# Side-chain chemistry at a nanobody interface with an Rrf2 family regulator

The target is an Rrf2 family transcriptional regulator from *Vibrio fluvialis*, possibly a single domain of it. The site comprises the helical N-terminus, a second helical stretch, and a serine-rich loop following a third. All structures and outcomes here are computed, and although plausible, they remain untested by experiment.

Target sequence: MDKRLCLAISILLEIASRGPDGKPATTQELANDLGASKTVTENILILLSRNGFIRARRAIGYQMATSPELITVHQVNKTVSSSNKKPFKSNVWAERIRSEEMTTTLYDLLTEMKYEEIVQ

Starting nanobody sequence: QVQLQESGGGLVQPGGSLRLSCAASGSLFDFLFVGWYRQVPGKERELVATISIDGDTFFADSARGRFTISRGNAKNTVYLQMNNLKPEDTAVYYCWSLDDDEDFEETWGQGTQVTVSS

Folding the sequences together gives this model.
């Protein structure tokens, strides 16, 4: 998983983990929590907001705008990746991985995280 | 490594206009975002406007309606047209880019001063 998809998924997981009634997450909080540049984090948040995954609450922060069970890893990857990239290396492994990502949702990831915390 | 060079800054009266240019070198063809930040002394850099590789634009509230951002195809150049400038727009303006690569690295220009004063 490349750095930009990893960062985008981590941002969404952090926001979603606060629940539908949780406090909006600020850009600075997310950058700090994820160890990322504030400017990079800000632009990923804008991109995710423009694509309907999250919404900005002016002067407050970001909340989920789409239910986590409706967001797939594939959708997030398409959002943070150029559709007109240079010729990419395509092979059977890359195609198999992309196929598996079509169904994994943000909700699946949240559930997996919560289960791991309990079983410990 | 991509390098960014700003130009077009200067002194302008309130209500005036300036056009900033950012010329890219190196392997600029894969930017996810290119845009402009500004910084007033003693404050953090703040977003002004960005344009995505797909051509989508985003503007800070302070810039919306007064500024436009566009790409020049032939020279890997991004323009910021600033109209109806106000004293509050006085700052150092930085070109900024985020590559569309696995490295996911940001690059900053050196900055160009814009001063809006009577």
């Amino acid at each position: 998983m490349d750095k930009r998809l990893c960062l985008a998924i981590s941002i969404l997981l952090e926001i979603a983990s606060r629940g539908p009634d949780g406090k909006p997450a600020t850009t600075q909080e997310l950058a700090n929590d994820l160890g990322a540049s504030k400017t990079v984090t800000e632009n990923i948040l804008i991109l995710l907001s423009r694509n309907g995954f999250i919404r900005a609450r002016r002067a407050i922060g970001y909340q989920m705008a789409t239910s986590p069970e409706l967001i797939t890893v594939h959708q997030v990857n398409k959002t943070v990746s150029s559709s007109n990239k240079k010729p990419f290396k395509s092979n059977v492994w890359a195609e198999r991985i992309r196929s598996e990502e079509m169904t994994t949702t943000l909700y699946d990831l949240l559930t997996e995280m919560k289960y791991e915390e309990i079983v410990q | 490594q991509v390098q960014l060079q700003e130009s077009g800054g200067g002194l302008v009266q309130p209500g005036g206009s300036l056009r900033l240019s950012c010329a890219a070198s190196g392997s600029l063809f894969d930017f996810l975002f290119v845009g402009w930040y500004r910084q007033v002394p003693g404050k953090e850099r703040e977003l002004v406007a960005t344009i995505s590789i797909d051509g989508d634009t985003f503007f800070a509230d302070s810039a919306r309606g007064r500024f436009t951002i566009s790409r020049g195809n032939a020279k890997n150049t991004v323009y910021l047209q600033m109209n109806n400038l106000k004293p509050e727009d006085t700052a150092v303006y930085y070109c900024w880019s985020l590559d569309d690569d696995e490295d996911f690295e940001e690059t900053w220009g050196q900055g160009t001063q814009v001063t809006v004063s009577s």

Numbering is sequential along each chain and follows no antibody scheme. Mutations are always in the nanobody, and each variant is compared with its parent, the best design up to that point.

## The CDR loops across the site

The first variant combines F58L, D100S and D101Q. In CDR2, Phe58 packs against target Ile46. In CDR3, Asp100 forms a salt bridge with target Arg4 and hydrogen bonds to Ser82 and Lys85, while Asp101 only grazes Arg4 and Lys85. The variant is predicted to bind far more weakly and has no reliable pose. Removing two negative charges beside basic residues may be responsible, although the smaller side chain at 58 could contribute.

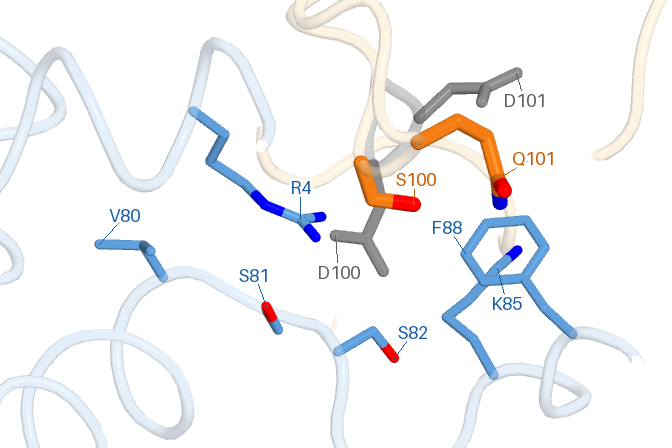
D100S and D101Q near target Arg4, Ser82 and Lys85, with old side chains gray, new ones orange and target residues blue. Each close-up shows one of several predicted models, with close polar atoms joined by dashes; the description keeps to bonds found in a majority of the models.

L32W, D54T and W96K alter all three CDRs. Leu32 brushes target Leu47 and Val80, Asp54 brushes target Ser83 and Asn84, and Trp96 rests on target Thr39 and Asn43. Together they are computed to be strongly unfavorable, leaving no convincing complex. Replacing a broad ring with a flexible, charged lysine is a plausible cause, but is not isolated here.

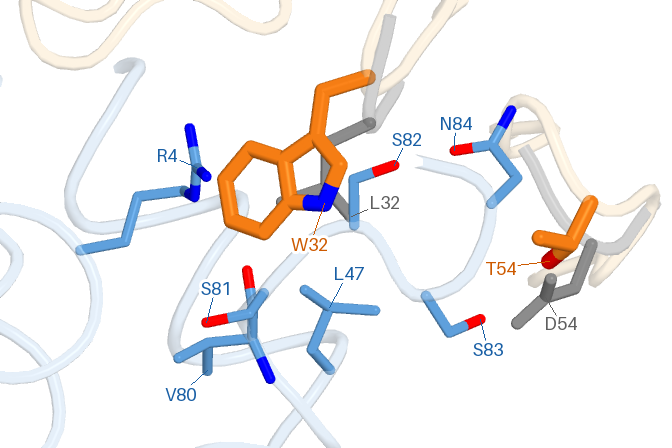
L32W and D54T with target Leu47, Val80, Ser83 and Asn84.

F33Y adds a hydroxyl to a CDR1 ring that lies against target Asn43 and Leu47. This alone is expected to reduce affinity sharply, and the pose becomes uncertain. The ring may occupy a space with neither room nor a hydrogen-bond partner for the hydroxyl.

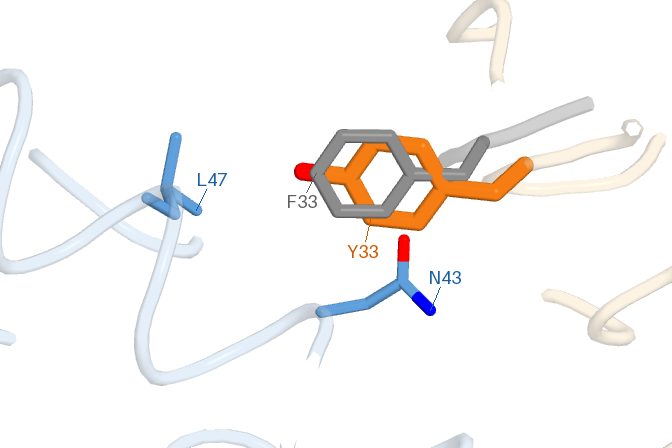
F33Y with target Asn43 and Leu47.

F104S removes a CDR3 ring that contacts target Lys3, Arg4, Val40 and Ile44. Predicted binding is essentially unchanged. Serine retains only a glancing contact with Arg4, suggesting that the ring contributes less than its reach implies.

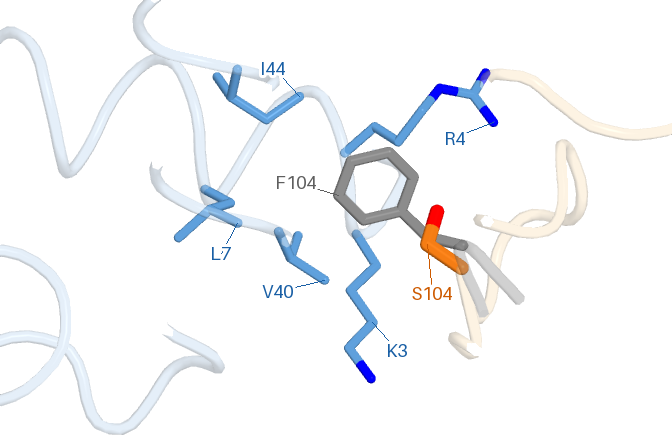
F104S with target Lys3, Arg4, Val40 and Ile44.

The same ring is replaced in L32I, E102R and F104V, along with the lightly engaged Leu32 and with Glu102, which skims target Lys3. This variant is expected to be a weaker binder. Ile32 makes only marginal contacts, and Val104 packs against target Lys3 and Arg4. Lys3 also gains a backbone hydrogen bond to Arg102 and a salt bridge to nanobody Asp103. These gains leave the decline unexplained, though an arginine may be unwelcome beside this basic patch.

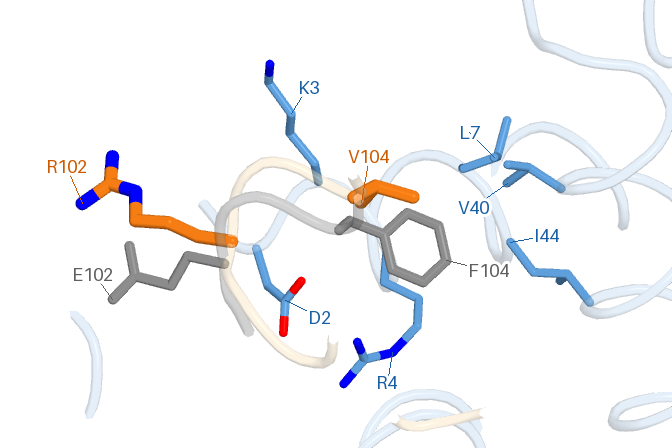
F104V and E102R with target Asp2, Lys3 and Arg4.

L32Y, T50E and D101F change residues with only light contacts: Leu32 to target Leu47 and Val80, Thr50 to Asn43, and Asp101 to Arg4 and Lys85. The combination is predicted to bind much more weakly, with no dependable pose. All three side chains grow, so crowding is possible, as is a cost from burying the glutamate.

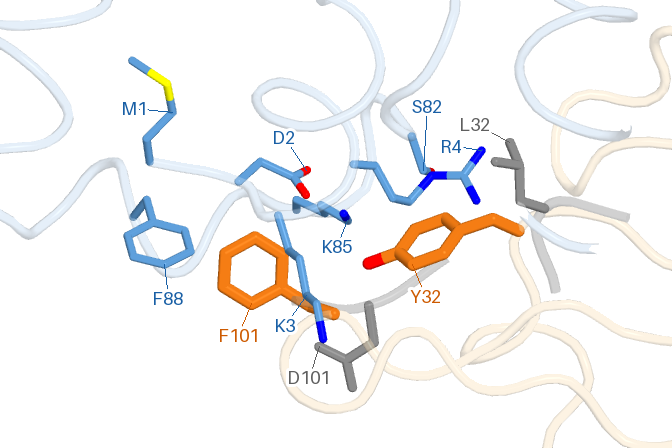
L32Y and D101F with target Lys3, Arg4, Ser82 and Lys85.

F33W, D100N and D101S enlarge the ring on target Asn43 and Leu47 and neutralize both aspartates near target Arg4. A large loss of affinity is expected, and no placement is trustworthy. Asparagine resembles aspartate but cannot form its salt bridge, while tryptophan may overfill a position that already disfavors tyrosine.

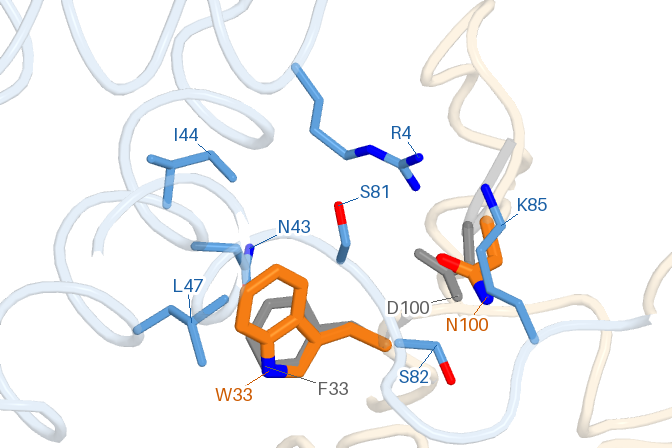
D100N and F33W laid onto the parent's pose, with target Arg4, Asn43, Leu47 and Ser82.

## CDR1 and the edge of the site

L32F, on its own, replaces the leucine that just reaches target Leu47 and Val80. The variant is predicted to bind more tightly and becomes the parent. Phe32 packs against both residues and target Arg4, while nanobody Phe58 gains contact with target Leu47. The flat, nonpolar ring probably fills space that leucine leaves open. Tryptophan and tyrosine appear here only alongside other mutations, so their own effects are unknown.

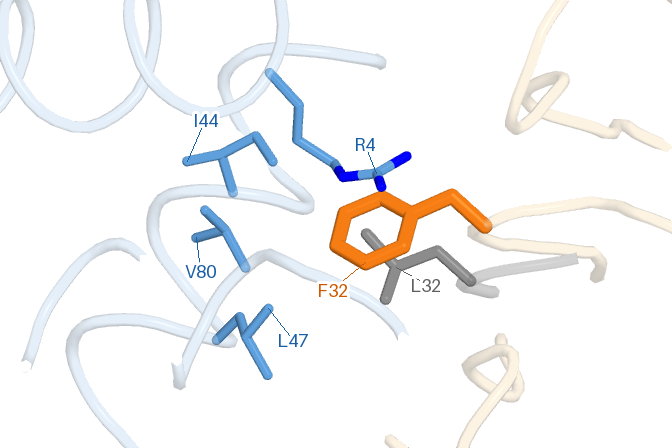
L32F with target Arg4, Leu47 and Val80.

F29Y modifies a CDR1 residue with no persistent target contact. It is computed to be neutral and is not retained. Tyr29 brushes target Asn84, and nanobody Asp54 gains a hydrogen bond to target Ser83. The position is probably exposed enough for water to accommodate the hydroxyl.

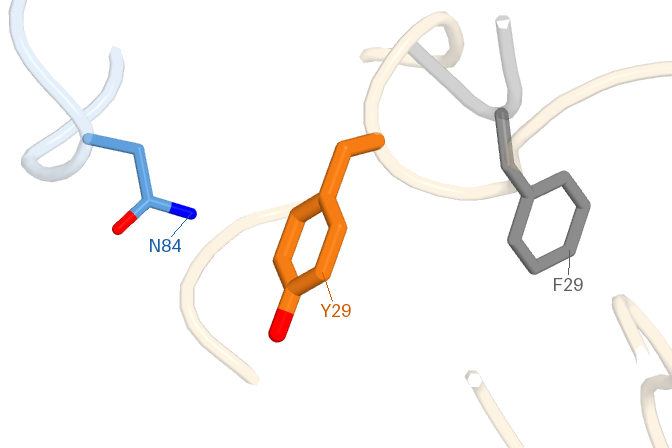
F29Y with target Asn84.

## The face against the target's second helical stretch

F58Y adds a hydroxyl to the ring now touching target Ile46, Leu47 and Arg50. Affinity is expected to stay about the same. Tyr58 packs only against Ile46, a loss perhaps offset by the Asp54 bond to target Ser83, which appears again.

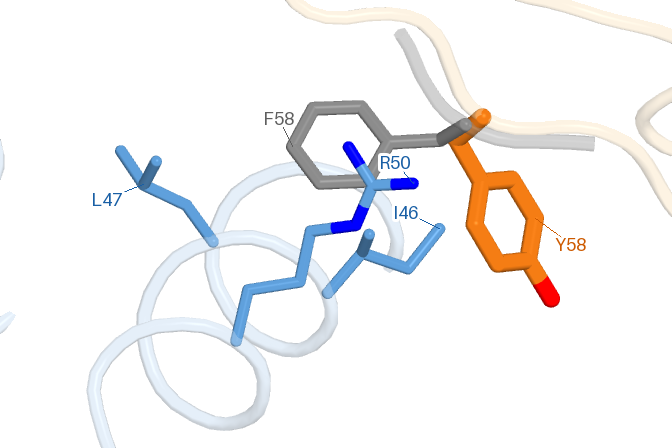
F58Y with target Ile46, Leu47 and Arg50.

F29Y and F58Y are next combined with E102D, which shortens a glutamate that has no steady contact in this parent. Again there is no appreciable change in predicted binding, and the parent stands. The tyrosines behave as they do separately. Asp102 lies near the like charge of target Asp2, apparently at little cost.

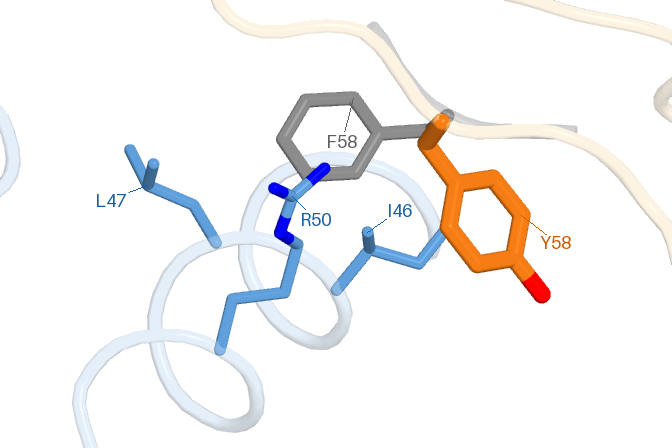
F58Y with target Ile46, Leu47 and Arg50.

W96Y shrinks the CDR3 ring covering target Thr39, Val40 and Asn43. The mutation is computed to be highly unfavorable. Tyr96 keeps only Thr39, and although nanobody Phe104 gains target Leu7, CDR2 loses contacts from Thr50 to target Asn43, Ile53 to Ser82 and Phe58 to Leu47. Tryptophan's larger ring system therefore seems to seat the whole binding face.

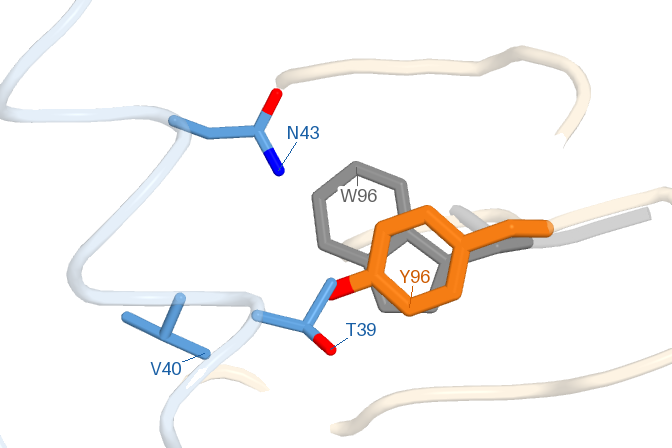
W96Y with target Thr39, Val40 and Asn43.

## CDR2 and CDR3 between the serine-rich loop and the N-terminus

I53Q, D54N and F104L are introduced together. Ile53 packs against target Ser82, Asp54 grazes target Ser81 and Ser82, and Phe104 contacts target Lys3, Arg4 and Val40. The set is expected to enhance affinity, and all three are carried forward. Both new amides hydrogen bond to target Ser83, with Gln53 also reaching its backbone. Leu104 exchanges Val40 for target Leu7, while Phe58 loses target Leu47 and Arg50. Amides plausibly suit a loop rich in hydroxyls, but no single mutation can be credited.

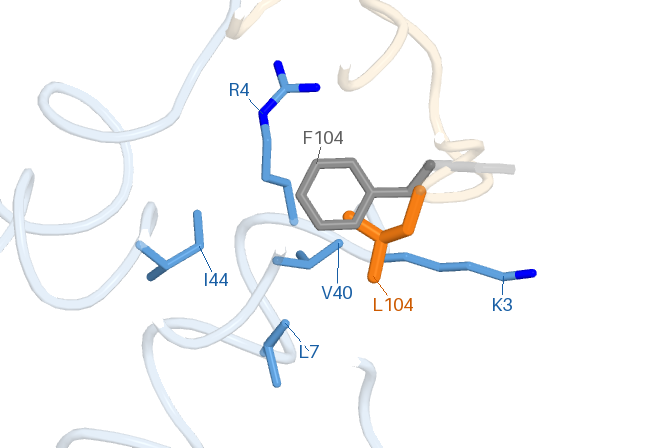
F104L with target Lys3, Arg4, Leu7 and Val40.

W96S, D100Y and E106V remove the ring on target Thr39, Val40 and Asn43, the salt bridge to Arg4, and a glutamate that bonds to Ser37 and packs on Val40. The result is expected to be a far weaker binder, lacking a well-defined pose. Given the effect of W96Y, losing the tryptophan could be sufficient, though the two acids may also matter.

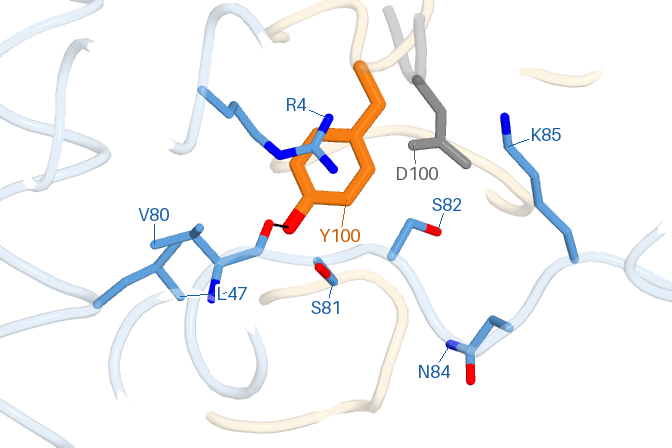
D100Y with target Arg4, Ser82 and Lys85.

F58Y returns in the current parent, where Phe58 packs only against target Ile46. Its computed effect is negligible, and it is not kept. Tyrosine preserves that contact without finding a steady partner for its hydroxyl. A new backbone hydrogen bond between nanobody Glu102 and target Lys3 brings no evident benefit.

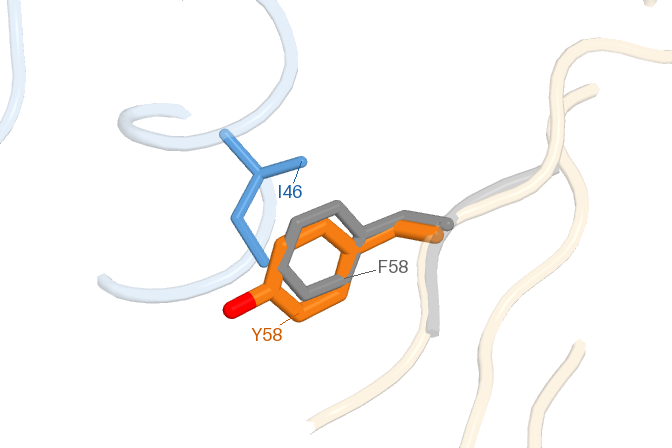
F58Y with target Ile46.

D103W replaces a CDR3 aspartate that forms a salt bridge with target Lys3. This variant is predicted to bind far more weakly. Trp103 holds Lys3 only by a backbone hydrogen bond. Gln53 also loses the backbone of target Ser83, Asp100 its bond to Ser82, and Leu104 its contact with Leu7. Such scattered losses suggest that the bulky ring disturbs the loop's placement, beyond simply removing a charge.

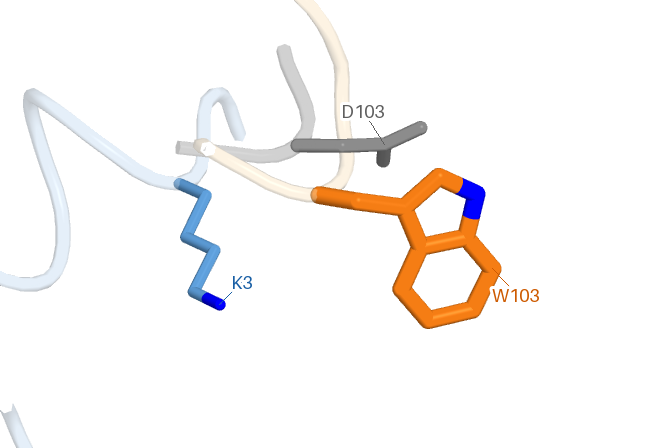
D103W with target Lys3.

S52V, F58Y and E102D change a serine without steady contacts, the ring on target Ile46, and a glutamate now resting against target Asp2. The combination is computed to be favorable and is adopted. Val52 lightly touches target Leu47. Tyr58 now hydrogen bonds to the side chain and backbone of target Asn43 and packs against Ile46 and Arg50. Asp102 stays against Asp2 despite their like charges, and the Asp103 salt bridge disappears, so that bridge seems dispensable. Because F58Y alone is neutral, valine may help position the tyrosine, although no variant tests S52V separately.

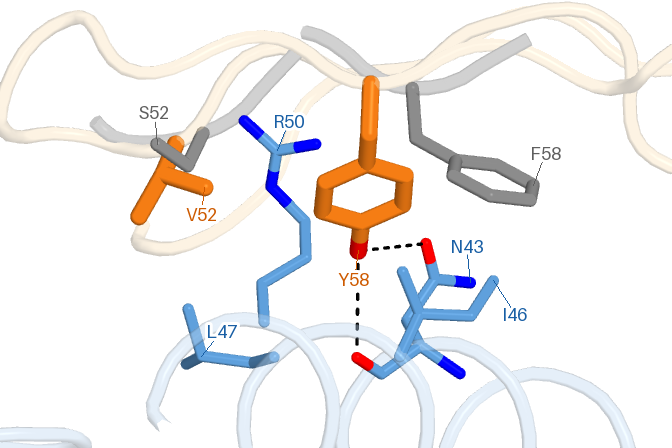
F58Y and S52V with target Asn43, Ile46, Leu47 and Arg50.

## The complex as a whole

The best design carries L32F, S52V, I53Q, D54N, F58Y, E102D and F104L. It is predicted to bind far more tightly than the starting nanobody, with a confidently modelled interface.

Final nanobody sequence: QVQLQESGGGLVQPGGSLRLSCAASGSLFDFFFVGWYRQVPGKERELVATIVQNGDTYFADSARGRFTISRGNAKNTVYLQMNNLKPEDTAVYYCWSLDDDDDLEETWGQGTQVTVSS

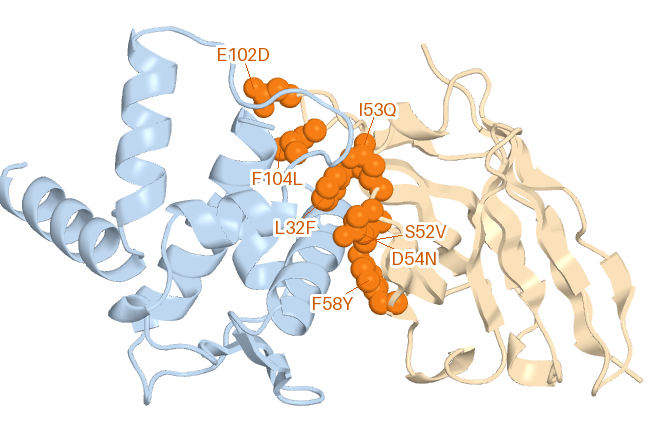
The final complex, with the target pale blue, the nanobody pale orange and side chains that differ from the start as orange spheres.

The predictions favor an aromatic core: Trp96 over target Thr39, Val40 and Asn43, Phe33 against Asn43, Ile44 and Leu47, and Phe32 across Arg4, Leu47 and Val80. Tyr58 adds hydrogen bonds to target Asn43 in a design that also carries Val52. From the unchanged framework, Tyr37 bonds to target Glu42 and Asn43, Glu44 pairs with Lys38, and Trp108 packs against Thr39.

Around this core, the favored designs offer amides at 53 and 54 to the target's serine-rich loop, Asp100 to target Arg4 and Ser82, and Glu106 to target Ser37, although none is varied alone. Positions 29 and 104 are more permissive, accepting tyrosine and serine respectively. The clearest changes to avoid are a hydroxyl on the ring at 33, a smaller ring at 96 and tryptophan at 103. With less certainty, the predictions also discourage removing acids from, or adding positive charge to, the CDR3 segment facing the target's basic N-terminus.